Target, the cupin domain-containing sugar 3,4-ketoisomerase QdtA: MKILQGGFFEDHRGIVSFNNLLDLNLVKRMYVIENIDKEICRAWQGHQIEKRWFVAVNGLFEIKVVKIDDFKTPSDKLESESFVLKGKSMDSLYIEEGHATSIQALEPNSKLVVFSDYNLGEIKDDYKFDSQKWKH

Starting design, a 76-residue minibinder: GEAEAAFAANFNEEAEAKFLVGLYKQARESGRSPKQAQRLIENYLRQFSPNSGELSPLMREVLARARERIREMEAQ

The predicted pose of the binder on its target:
């Protein structure tokens, strides 16, 4: 995993937010997550082959990441790593293959753009694990 | 432009401290304990730290300012 800090500048016309560390060369697909409220935690979704880039574009997100030891029978004792992404600066998180993630908004109206290096339906790589498996 | 150049030249310690106080408050409102919320604001700074994971002197100062404001807030 690699945190990619973004930035912004602001003047009388408004704000320009940017991320000059995010490399889009591999990206083939995108979608946007907006949770209904701060109570929703989307956990745990894993990808053995796909790479993902999480990009906060509004509000505030906590992303927890677990490196999976064995996708068939992952240990219950794996540790998670937590990242906080600020939308105003387009903070971004690059996640290599072999990880599972949980996604939680910390503010209302938070929006997260997700990029993947595979087109929809190109591979079968969606693994779901019980939301309580790696408790915080 | 000038605004962009000024932004690039200066880190604003007070703005970051205010952000951390806001993050703490959000965590508390979501049901996290004071200890969990304190861990969240420290983790936020640590995620931008170099390979050692240690907070820089500047980050430590920002964290101290945020914690002082939090302490004052909770004393009322």

The site was a surface of strands and flanking loops, where the target's hydrophobic I3, L60 and V84 lay among charged residues such as E62 and K86. The binder met it with its first two helices and the loop between them. Every structure and every gain, loss or tie described here was computed, not measured.

## Round 1: E4S, Q47K

E4S with Q47K ranked lower than the starting design. E4 had no stable contact, but Q47, in helix 2, had rested on the target's I3 and F83 and hydrogen-bonded to its V84 backbone. No reliable pose emerged, though lysine may have been a poor substitute for that neutral amide.

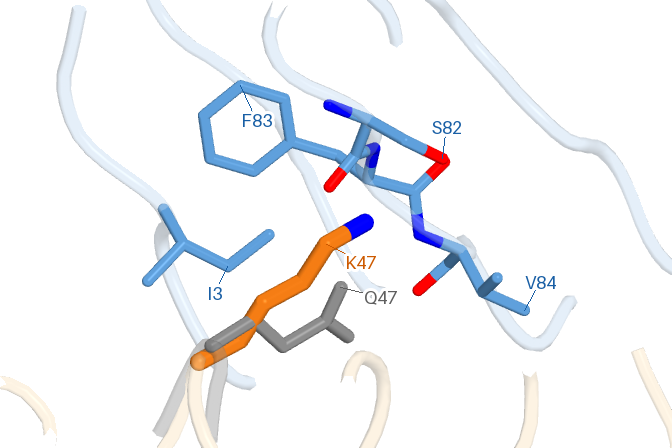
Q47K laid onto the earlier pose near target I3, F83 and V84, with the old side chain gray, the new one orange and target residues blue. Dashes in these pictures mark polar contacts in a single prediction; a bond that most other predictions lack is treated as absent in the text.

## Round 2: F7P, E16L, N43A

F7P, E16L and N43A made binding less likely, by the model. Of these, only E16 had held a contact, a salt bridge to target K86 that leucine cannot form. Proline could also have disturbed helix 1, but the placement was uncertain.

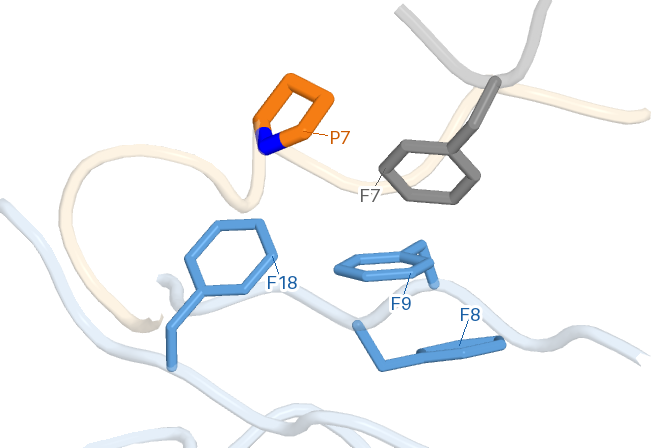
F7P laid onto the earlier pose, with target F8, F9 and F18.

## Round 3: E4I, L23F

The pairing of E4I and L23F was computed to be unfavorable. L23, in helix 1, had only grazed the target's L60 and L106. A ring might have crowded that spot, though there was no dependable pose to check.

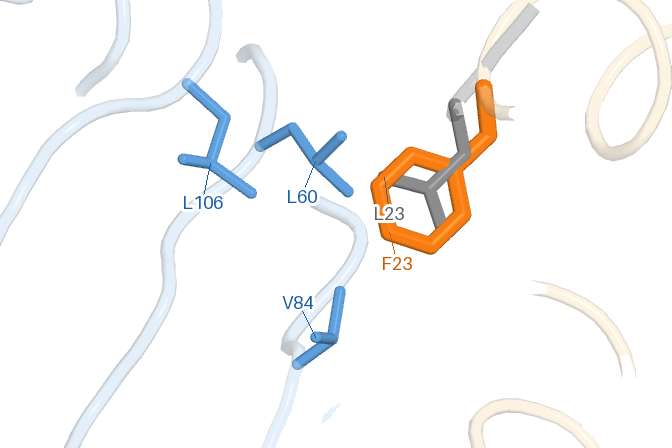
L23F beside target L60, V84 and L106.

## Round 4: E4R, L40I

E4R with L40I left the ranking essentially unchanged, and the starting design stayed. L40, in helix 2, had brushed target E62 and V84. Isoleucine preserved its size and hydrophobicity, which may explain the tie, although the pose was unresolved.

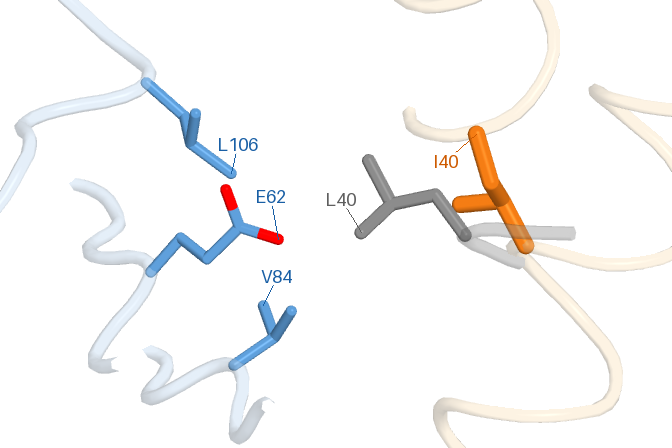
L40I beside target E62, V84 and L106.

## Round 5: E16A, R32H, F48I

With E16A, R32H and F48I, the binder was predicted to bind more weakly. The mutations removed the charges that had paired with target K86 and E62, along with the ring lying against target I3 and Q5. No pose was firm enough to apportion the loss.

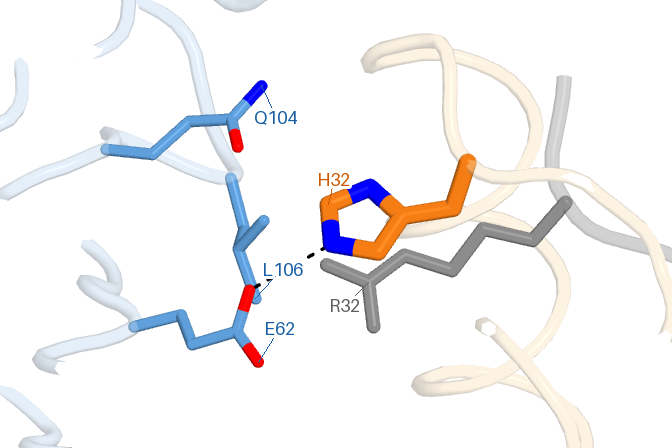
R32H near target E62, Q104 and L106.

## Round 6: Q26N, R32N

Q26N and R32N together ranked lower. Q26 had skimmed the target's K38, L106 and E107, while the loop residue R32 had formed a salt bridge with its E62. The shorter, neutral asparagine probably could not replace that link, though the pose remained uncertain.

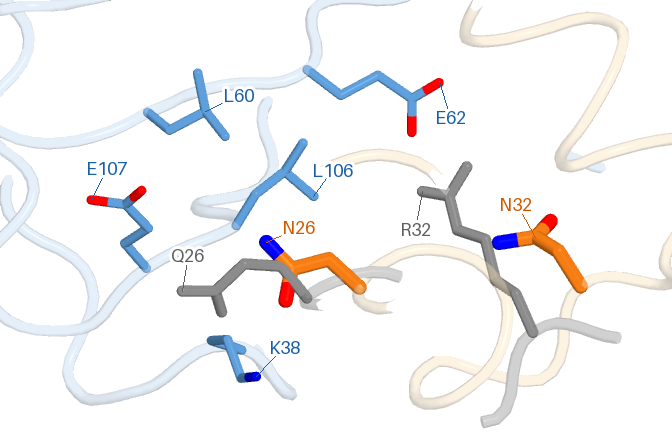
Q26N and R32N near target K38, E62, L106 and E107.

## Round 7: G22R, F48Y

G22R with F48Y was predicted to bind more tightly and became the incumbent. In helix 1, where glycine had offered no side chain, R22 formed a salt bridge with target E107. Y48 kept the packing on target I3 and traded Q5 for D91, an acid its hydroxyl could hydrogen-bond to. The pose shifted, and binder E29 paired with target K38, so the gain may have been shared.

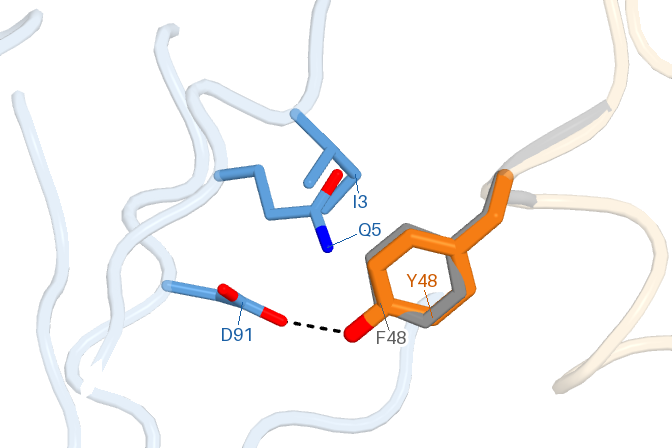
F48Y with target I3, Q5 and D91.

## Round 8: N10R, S30N

N10R and S30N ranked higher and were carried forward. Position 10 made no lasting contact before or after. At the end of helix 1, S30 had also been unengaged, but the longer N30 lay against target K38 and hydrogen-bonded to it, making it the likelier contributor.

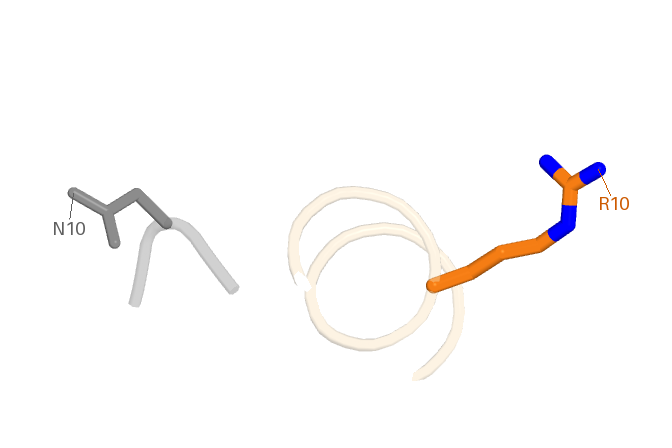
N10R, with the old binder laid onto the new pose and no target residue close enough to draw.

## Round 9: N30K, L40D

The variant with N30K and L40D was far less likely to bind, by the model. It had no trustworthy pose, but both charges looked ill placed: lysine where N30 had bonded to the target's positive K38, and aspartate near its acidic E62 and hydrophobic V84.

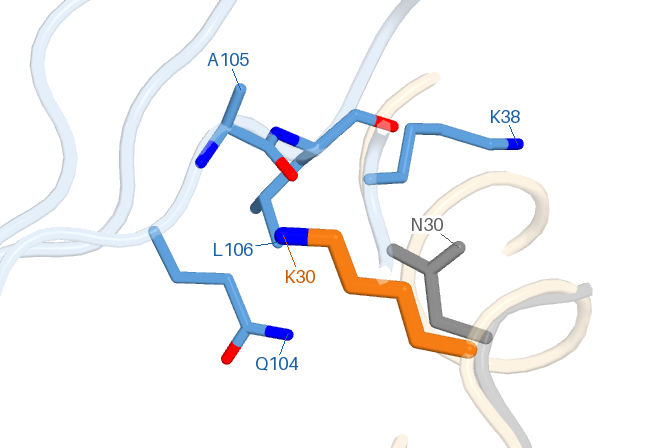
N30K laid onto the earlier pose near target K38, Q104 and L106.

## Round 10: F19H, N30L

F19H with N30L ranked far lower. F19, in helix 1, had covered target L60 and K86, a job for which histidine is smaller and more polar. Leucine also lacked the amide N30 had offered target K38. With the placement in doubt, either could have mattered.

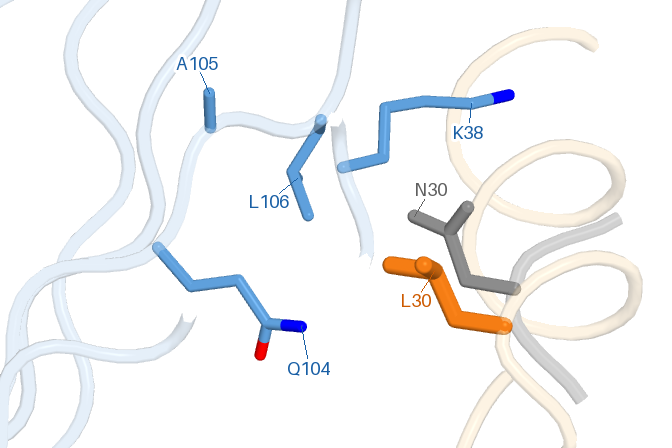
N30L near target K38, Q104 and L106.

## Round 11: R22K, R32P

R22K plus R32P was computed to be unfavorable. K22 kept the salt bridge to target E107, whereas P32 lost the one to target E62. Binder L23 and Q26 also lost contacts, suggesting that proline in the loop had unsettled the neighboring helix.

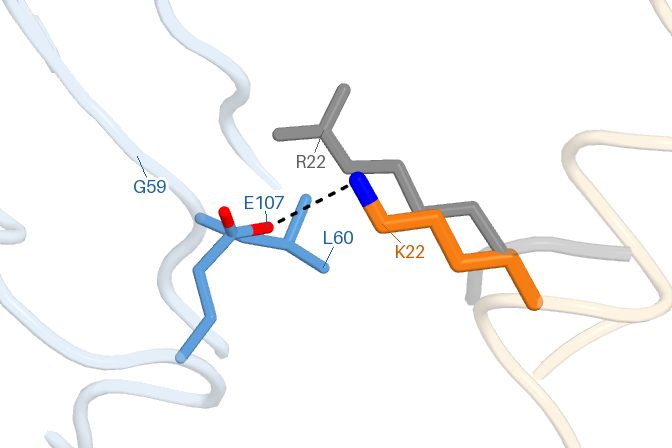
R22K with target G59, L60 and E107.

## Round 12: L23Y, E29D

L23Y and E29D were predicted to weaken binding greatly. Y23 still packed on target L60 and V84, but D29, a carbon shorter than glutamate, no longer reached target K38. Binder Q26 and N30 lost contacts with that lysine too, and R32 lost its bridge to target E62. New packing by Y44 on target K86 apparently did not compensate.

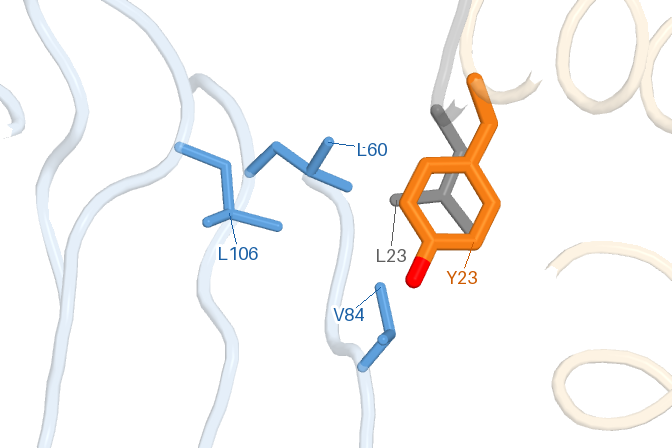
L23Y against target L60, V84 and L106.

## Round 13: L23F, E29L, N30Y

The combination of L23F, E29L and N30Y ranked lower. F23 extended its packing to target L106, and Y30 spread over target K38 and A105 through E107. However, L29 exchanged a salt bridge for a backbone hydrogen bond to that lysine, and the N30 and Q26 hydrogen bonds to it disappeared. Those polar links may have been worth more than the added packing.

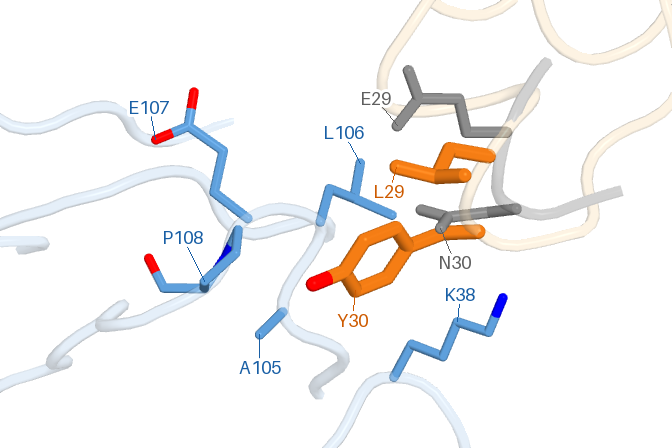
N30Y and E29L with target K38, A105, L106 and E107.

## Round 14: F19W, Y48N

F19W with Y48N was much less likely to bind, by the model, and could not be placed reliably. Tryptophan may have been too bulky against target L60 and K86, or asparagine too short to span target I3 and D91 as tyrosine had.

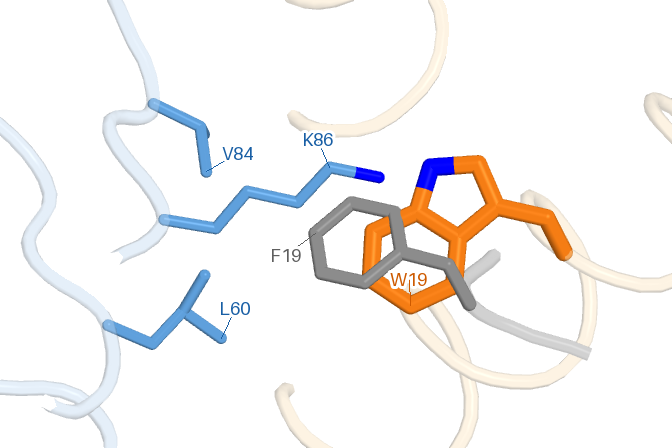
F19W near target L60, V84 and K86.

## Round 15: L40F, Y44V

L40F and Y44V were computed to be strongly unfavorable. Y44, in helix 2, had packed on target V84 and hydrogen-bonded to its K86; valine had neither the reach nor the hydroxyl. F40 added bulk nearby, but no convincing pose showed its effect.

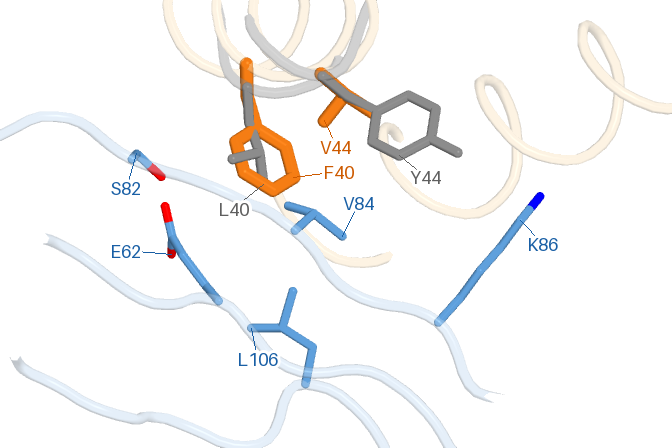
L40F and Y44V near target E62, V84 and K86.

## Round 16: L23Y, Q26K, N30F

Predicted binding was weaker with L23Y, Q26K and N30F. Y23 left target L60 and hydrogen-bonded to target E62, while K26 and F30 both packed on target L106. Neither kept its predecessor's hydrogen bond to target K38, a plausible cost.

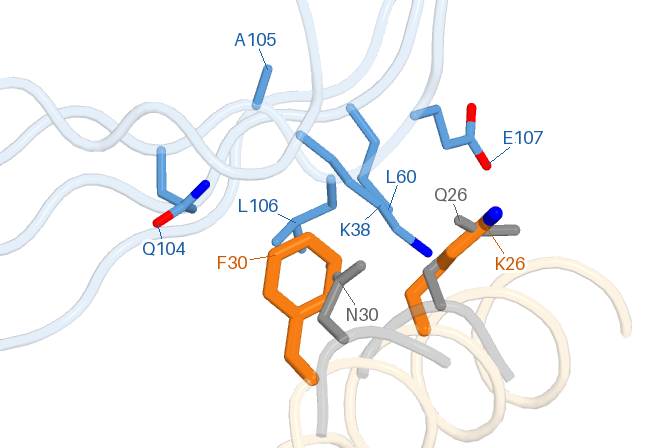
Q26K and N30F with target K38, Q104, L106 and E107.

## Round 17: Q26G, R32Y

Q26G with R32Y ranked higher and replaced the incumbent. Y32 turned the salt bridge with target E62 into a hydrogen bond and packed on target E62, Q104 and L106, combining a donor with a broad ring. G26 gave up most of glutamine's contacts, perhaps making room, and N30 bonded to the target's L106 backbone. Binder positions 26, 29 and 30 all lost polar links to target K38, so those were evidently not indispensable.

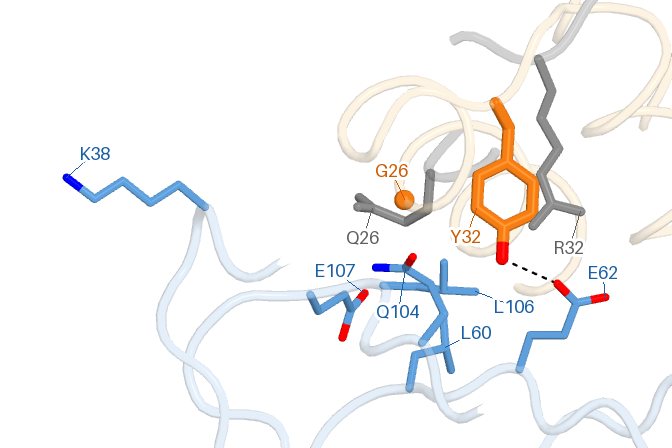
R32Y and Q26G with target K38, E62, Q104 and L106.

## Round 18: Q36R, N43A, E61R

Q36R, N43A and E61R were computed to be favorable and were kept. In helix 2, Q36 had just grazed target H136; R36 packed on it, hydrogen-bonded to it and formed a salt bridge with target E62, despite the like charge of target K64 nearby. Position 43 still only brushed target S82, and position 61, in helix 3, remained unengaged, so R36 was the probable source of the gain.

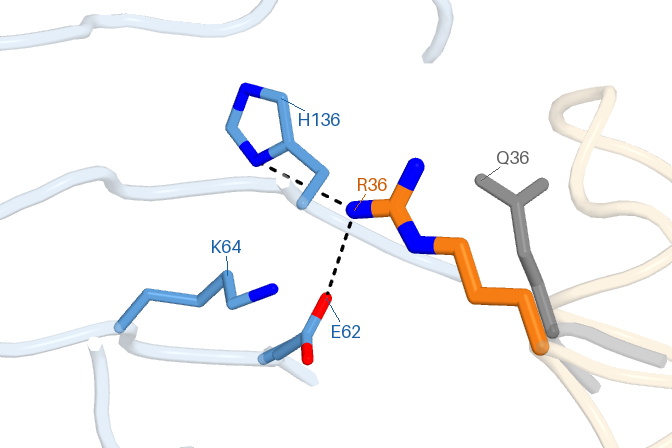
Q36R with target E62, K64 and H136.

## What the predictions favored

The round 18 design was the best overall, ranking far higher than the start, with a confidently predicted interface: GEAEAAFAARFNEEAEAKFLVRLYKGARENGYSPKRAQRLIEAYLRQYSPNSGELSPLMRRVLARARERIREMEAQ

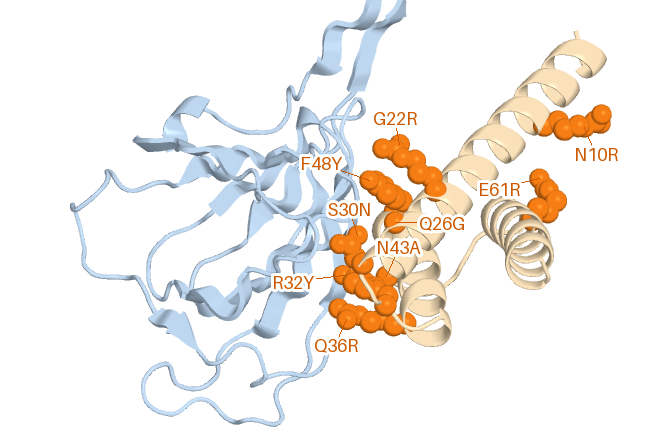
The final complex, with the target pale blue, the binder pale orange and side chains that differ from the start as orange spheres.

Every round combined mutations, so individual preferences remained inferences. The predictions favored a hydrophobic center, with binder F19, L23, L40 and Y44 covering target L60 and V84. Along helix 2, Y44 also hydrogen-bonded to target K86, Q47 to the target's V84 backbone, and Y48 to its D91.

Around that center, they favored long, complementary charges: binder R22 for target E107, R36 for E62, and E29 for K38, a bridge that had returned in the final model. Binder Y32 supplied a ring and hydroxyl for target E62, while the small, polar N30 bonded to target Q104 and packed on L106.

The changes to avoid, as seen in lower-ranking combinations, were aromatics at binder position 23, hydrophobic or positive residues at 30, aspartate or phenylalanine at 40, histidine, asparagine or proline at 32, and replacing F19, Y44 or Y48.